The target is a bacterial arsenate reductase.

Target sequence: MTPDEIVIWHNPRCSKSRAALERIEARGLTPRVVRYLDTPPPAEEIARVAAAVGGARALIRKAEPEYKGLGLDDPAKDDDALVAAMAATPRLIERPVVLRGGRAVVGRPTEAIDTLL

Starting nanobody, numbered sequentially along the chain: DVQLVESGGGLVQPGGSLRLSCAASGFTFSLKAMGWFRQAPGKEREFIGAIRLKLGFTYYAVSEKGRFTISRDNSKNTLYLQMNSLRPEDTAVYYCAAAVSRHLGIKEELFDYWGQGTLVTVSS

This is the structural model for those sequences.
């Protein structure tokens, strides 16, 4: 990833993910689109992104049934366990995630991504 | 408590390689991560990368782009930093750090124990 490259972890079925992509494109930028449900990131990349957004709990999608079903809502669970769960079950990754220059932002709200644009 | 001792620093020519070591001793079973930071003259201390000790996965500052590799020797509580293709701007004091926190992060305040540092000078 080059210093100027924008990457979006994208789910086209998600309105916030589509809004983030539109917002990037409205600025005249062409992001690299990662369909993370189809091409899941490896655990190492998920850990890197989790650290960049402020921890694995800032990256994990708590609305998924698997979050409670796997006991990931237990605050005593280490971020390691959350990263492993997201790697095994990519639906647990919150979307969209926008990456640029070693920084990362979860686009919730959508305008939060502006810090990277 | 936990003591961290870095070694392996020194003078190296541009394009060269160097391997740093960090020996951890004391109450090490509580540690969840070990990692490396560096501080160049006049700059703030910056994160290089870390390893999570239970599952063994590593994560790096994106700026390192594969030149630096973190590894460890589990039997001896030793962390390594392999540095390749060194440049003058890599000149810095390199610090080993360790954390008991369950949180993944890149910030200094997430790391509880620090070594004294080892100087790496990259110069013609």
């Amino acid at each position: 990833m080059t210093p100027d490259e924008i990457v979006i972890w994208h789910n086209p079925r998600c309105s916030k993910s589509r809004a983030a992509l539109e917002r990037i494109e409205a600025r005249g930028l062409t992001p690299r689109v990662v369909r993370y449900l189809d091409t899941p990131p490896p655990a190492e990349e998920i850990a890197r992104v989790a650290a960049a957004v402020g921890g694995a709990r800032a990256l994990i999608r708590k609305a998924e049934p698997e979050y409670k079903g796997l006991g990931l809502d237990d605050p005593a669970k280490d971020d390691d366990a959350l990263v492993a769960a997201m790697a095994a079950t990519p639906r647990l990754i919150e979307r969209p995630v926008v990456l640029r220059g070693g920084r990362a932002v979860v686009g919730r709200p959508t305008e939060a991504i502006d810090t990277l644009l | 408590d936990v003591q961290l001792v870095e070694s392996g620093g020194g003078l190296v020519q541009p394009g060269g390689s160097l391997r740093l070591s960090c020996a951890a001793s004391g109450f090490t079973f509580s540690l969840k991560a070990m990692g490396w930071f560096r501080q160049a003259p006049g700059k703030e201390r910056e994160f290089i990368g870390a390893i999570r000790l239970k599952l063994g996965f590593t994560y790096y500052a994106v700026s390192e782009k594969g030149r630096f590799t973190i590894s460890r020797d589990n039997s001896k509580n030793t962390l390594y930093l392999q540095m390749n293709s060194l440049r003058p701007e890599d000149t810095a004091v390199y610090y080993c750090a360790a954390a008991v926190s369950r949180h993944l992060g890149i910030k200094e305040e997430l790391f509880d124990y620090w070594g004294q540092g080892t100087l790496v000078t990259v110069s013609s």

All structures and effects described here are computed predictions, and real binding may differ.

The first step substitutes L to F at position 104, in the binder's CDR3, and predicted affinity goes down. L104 rests against target A47, A51 and D79, and its backbone hydrogen-bonds to D79. The phenylalanine variant cannot be placed reliably, perhaps because the ring is too bulky here. The starting design remains the template.

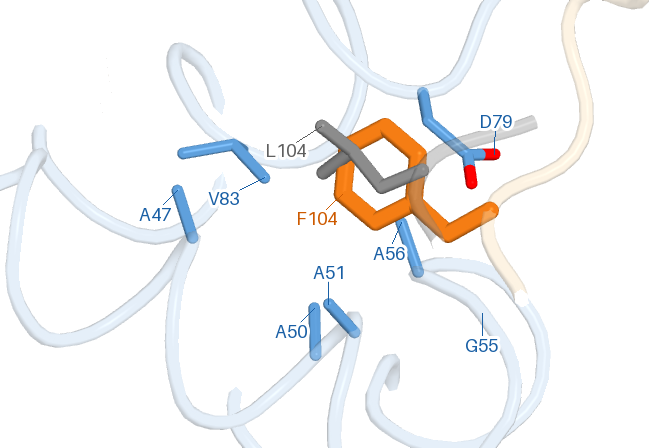
L to F at position 104, with the old side chain gray, the new one orange, and target residues including A47, A51 and D79 blue. Dashes in these pictures mark polar contacts in a single prediction; the text counts only contacts that most of the models share.

With H to Y applied next door at position 103, binding is presumably reduced. H103 only grazes target D79, and the tyrosine variant has no dependable pose, so the contacts do not explain the loss.

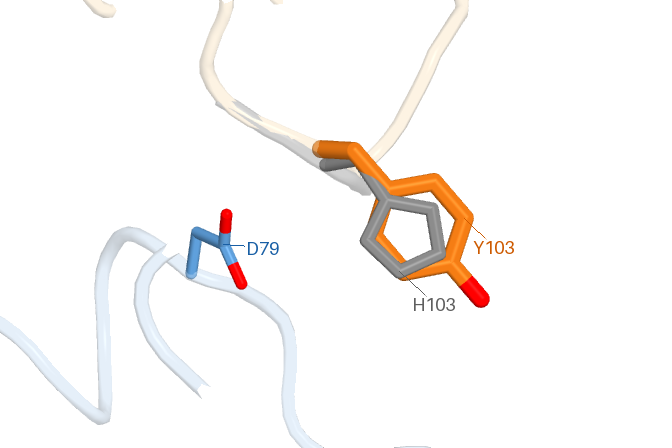
H to Y at position 103, beside target D79.

Substituting H to R at position 103 should make binding much tighter. Where histidine only brushes D79, arginine lies against target G54, G55 and D79 and hydrogen-bonds to the G54 backbone. Its length probably lets it reach this exposed glycine loop, and its charge suits the nearby aspartate. This variant becomes the template.

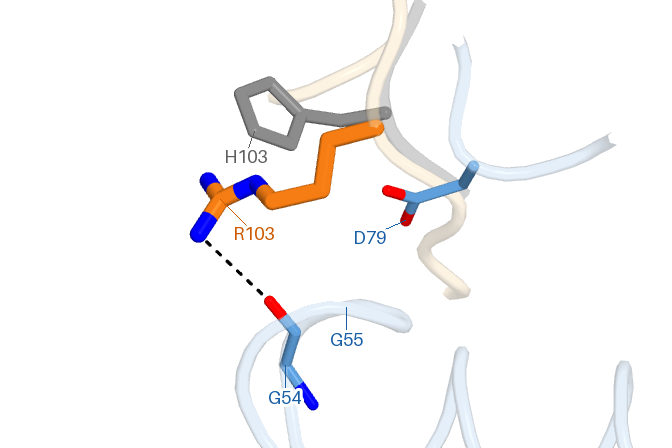
H to R at position 103, with target G54, G55 and D79.

Put simply, K to Y at position 32 together with R to Q at position 102 is predicted to make the binder stick far less tightly. In the template, K32 of CDR1 and R102 of CDR3 both form salt bridges with target D78. The variant has no convincing pose, plausibly because both positive charges are gone, though their shares cannot be separated.

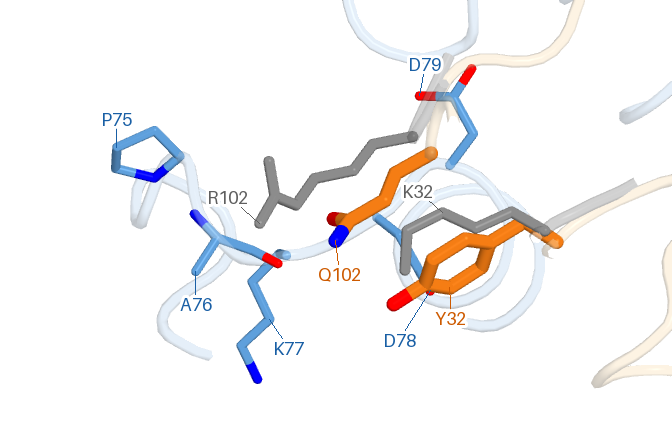
K to Y at position 32 and R to Q at position 102, by the target stretch from P75 to D79.

Here R to N at position 102 is examined alone, and modelled binding is greatly diminished. Besides pairing with target D78, R102 contacts A76 and hydrogen-bonds to the backbones of A76 and D79. The short, neutral asparagine keeps only a contact with D78. The binder also shifts, parting its K32 from target D78 and its F57 from target D80, which suggests that R102 helps hold the whole pose.

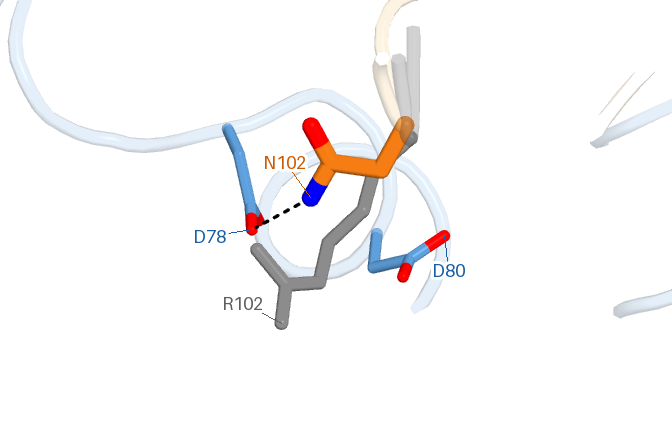
R to N at position 102, near target D78 and D80, with the old binder laid onto the new pose.

Under I to F at position 106, in CDR3, predicted affinity goes up. Isoleucine touches target A51 alone, whereas phenylalanine covers both A51 and A52. These small helical side chains probably leave a flat, nonpolar patch that suits a ring. F106 joins R103 in the template.

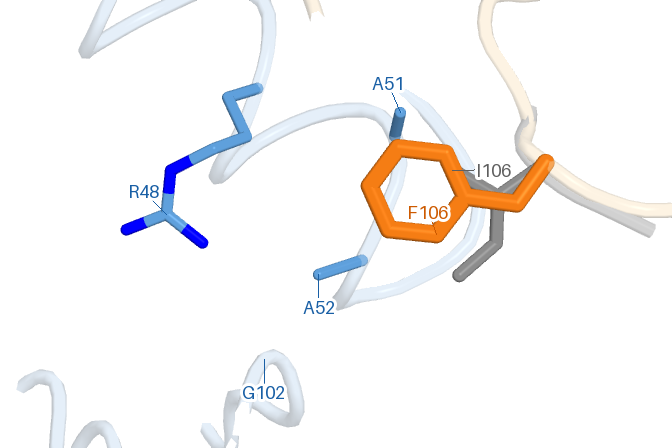
I to F at position 106, with target R48, A51, A52 and G102.

With F to N applied at position 57, in CDR2, binding is presumably much reduced. In this template F57 sits against target A43, D80, V83 and A84, a largely nonpolar surface. A small polar amide is unlikely to replace that packing, and no reliable complex emerges.

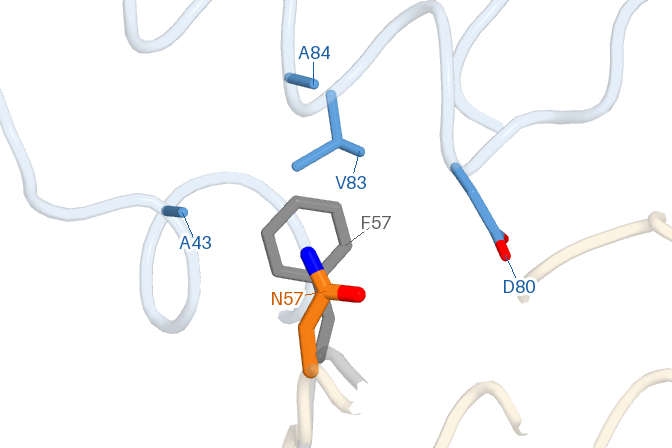
F to N at position 57, laid onto the template's pose, near target A43, D80, V83 and A84.

Adding K to R at position 32 and T to Y at position 58 should make binding much weaker. R32 keeps the salt bridge to target D78 but not lysine's packing against it. T58 hydrogen-bonds to target E44, which tyrosine hardly touches, and binder F57 loses contact with target D80. The bulky tyrosine may unsettle CDR2, but this step does not isolate it.

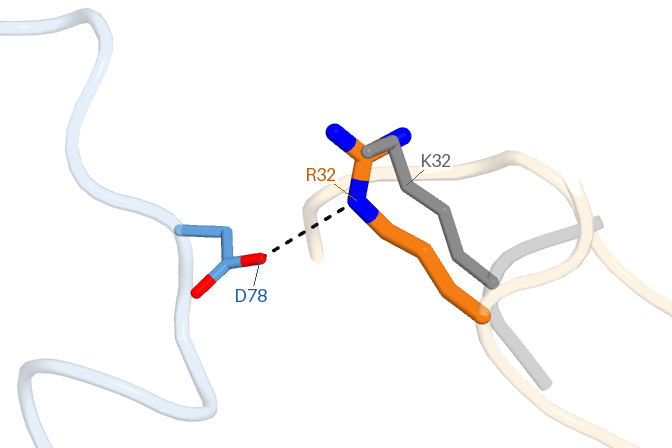
K to R at position 32, beside target D78.

The next step examines R to H at position 103, and computed binding is sharply diminished. Restoring histidine gives up the hydrogen bond to the target's G54 backbone and the packing against G55 and D79, leaving a glancing touch on D79. This supports the idea that reach matters here, and the template keeps R103.

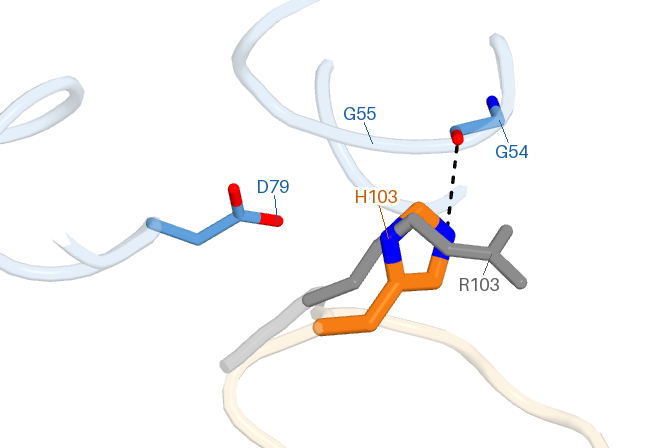
R to H at position 103, with target G54, G55 and D79.

Pairing K to R at position 32 with A to S at position 99 is expected to make the binder stick more tightly. R32 again keeps the salt bridge to target D78 without the packing, and neither residue at CDR3 position 99 touches the target consistently. The contacts do not explain the gain, and neither substitution can be credited alone. Both enter the template.

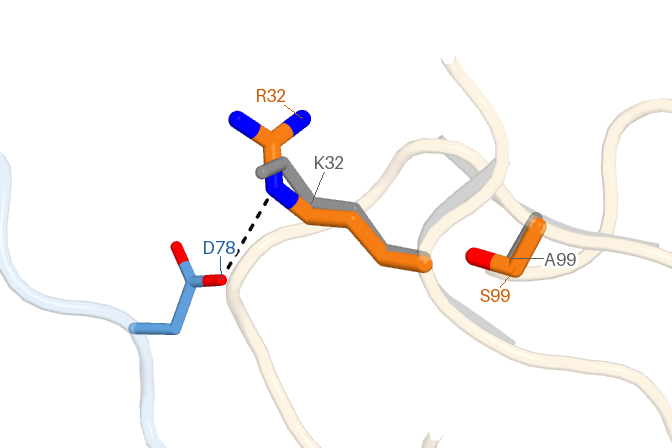
K to R at position 32 and A to S at position 99, with target D78.

Under F to Y at position 57 and T to A at position 58, predicted affinity goes down. Y57 still meets target A47 and V83, adds E44, and trades packing against D80 for a hydrogen bond. Position 58 only skims E44 before and after. Meanwhile binder R102 loses its salt bridge to target D78, which may outweigh the new bond.

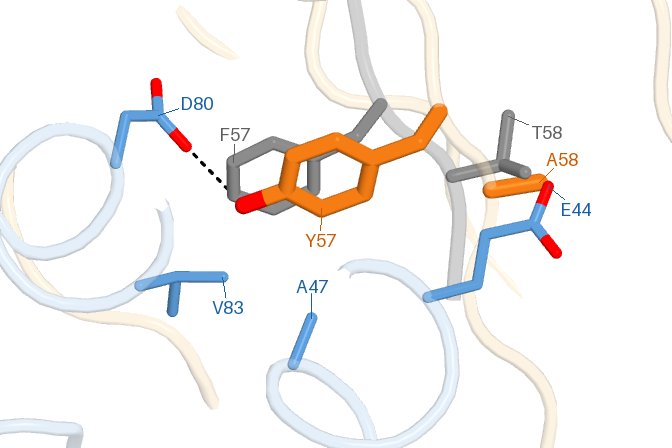
F to Y at position 57 and T to A at position 58, with target E44, A47, D80 and V83.

With R to H at position 52 and R to W at position 102 applied, binding is presumably far weaker. R52 in CDR2 forms a salt bridge with target D80, as R102 does with D78. Tryptophan is neutral and histidine mostly so, and the variant finds no trustworthy pose. Lost charge pairing is a likely cause, although ring bulk could contribute.

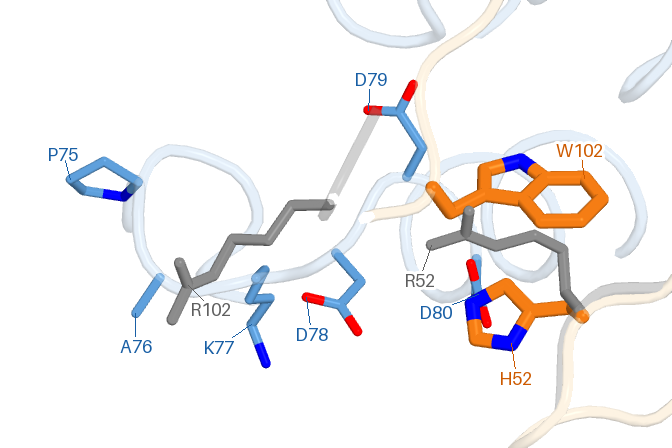
R to H at position 52 and R to W at position 102, laid onto the template's pose, by target P75 to D80.

Substituting Y to K at position 59, in CDR2, should make binding much weaker. Y59 lies along the target helix at A47, R48 and A51. Lysine removes that broad ring and would bring a positive charge near R48, either of which could explain why the variant cannot be placed with confidence.

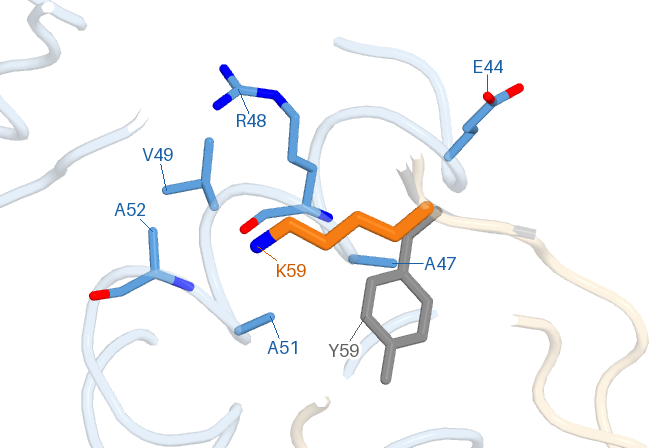
Y to K at position 59, laid onto the template's pose, near target residues including A47, R48 and A51.

On its own, F to Y at position 57 is predicted to make the binder stick less tightly. The ring keeps target A47 and V83 and gains A43 and E44, but leaves D80. Binder R102 again loses its salt bridge to target D78, along with its packing against A76. Both tyrosine variants thus suggest that an extra hydroxyl in CDR2 can disturb the grip of CDR3.

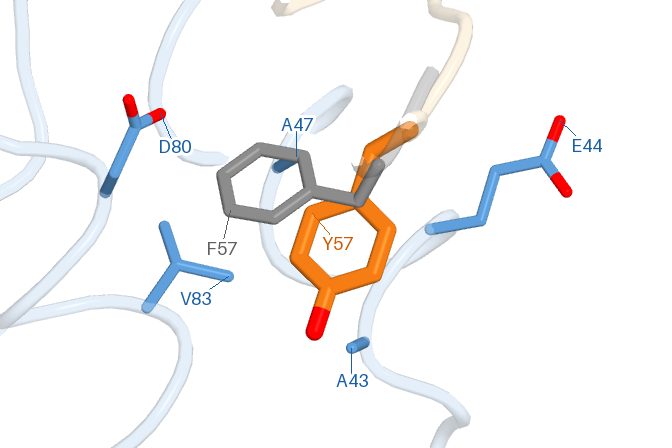
F to Y at position 57, with target A43, E44, A47, D80 and V83.

Here F to D at position 57 is examined, and modelled binding is greatly diminished. F57 covers target A47, D80 and V83, whereas the aspartate variant has no credible pose. Like asparagine, it probably fails to supply nonpolar surface, and its charge may also repel D80.

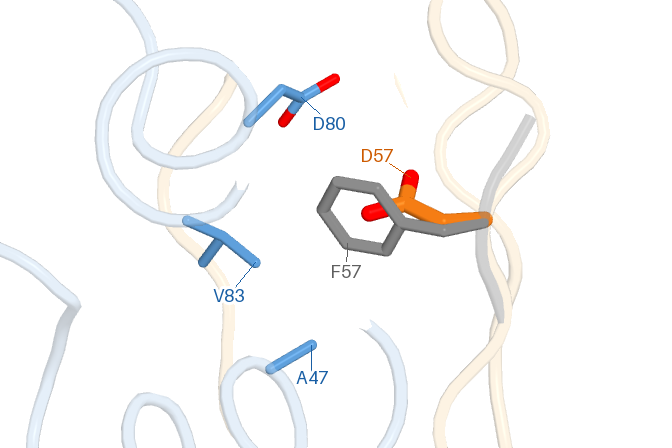
F to D at position 57, laid onto the template's pose, near target A47, D80 and V83.

Under R to H at position 103, now on the template carrying R32 and S99, predicted affinity falls steeply. Here arginine's only clear contact is with target G55, and histidine again merely grazes D79. Reaching the glycine loop, or carrying a charge near it, seems to matter even without the G54 hydrogen bond.

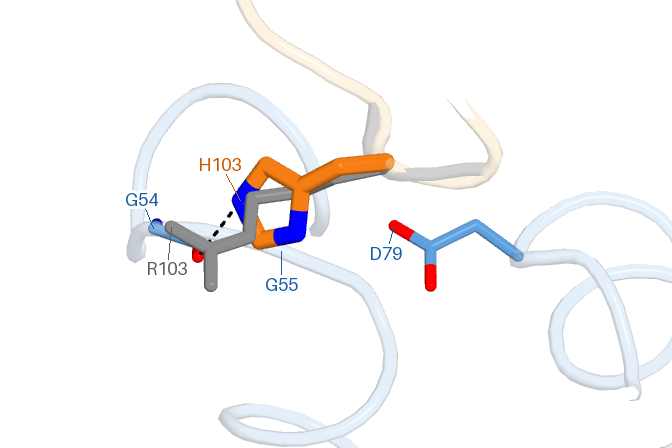
R to H at position 103, beside target G54, G55 and D79.

The best design of the series carries K to R at position 32, A to S at position 99, H to R at position 103 and I to F at position 106. It is predicted to bind far better than the start, with a confidently modelled interface.

Final sequence: DVQLVESGGGLVQPGGSLRLSCAASGFTFSLRAMGWFRQAPGKEREFIGAIRLKLGFTYYAVSEKGRFTISRDNSKNTLYLQMNSLRPEDTAVYYCAASVSRRLGFKEELFDYWGQGTLVTVSS

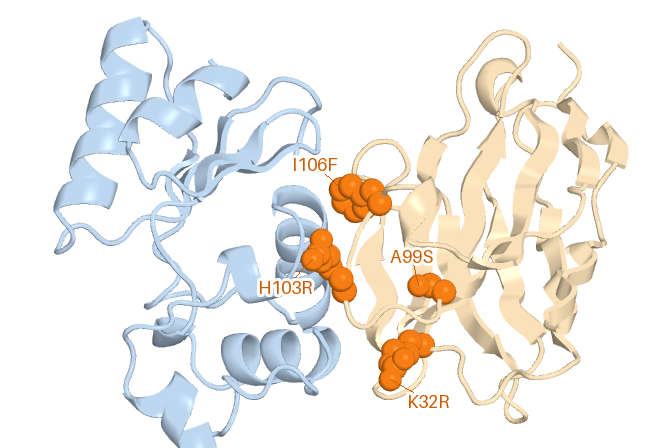
The whole final complex, with the target pale blue, the binder pale orange and side chains that differ from the start as orange spheres.

The predictions favor a binder that meets the target's acidic stretch, D78 to D80, with long, positive side chains. Binder R32 and R102 pair with D78, and R52 with D80. R102 also holds the target backbone at A76 and D79, while R103 reaches the glycine loop at G55.

On the target's alanine-rich helical surface, they favor well-fitted nonpolar and aromatic side chains: binder F57 on A47 and V83, Y59 along A47, R48 and A51, L104 on A47 and A51, and F106 on A51 and A52. They disfavor replacing the arginines at 102 and 103, adding polarity at 57 (even one hydroxyl), and putting lysine at 59. The value of bulk depends on the site, since phenylalanine is predicted to help at 106 and hurt at 104.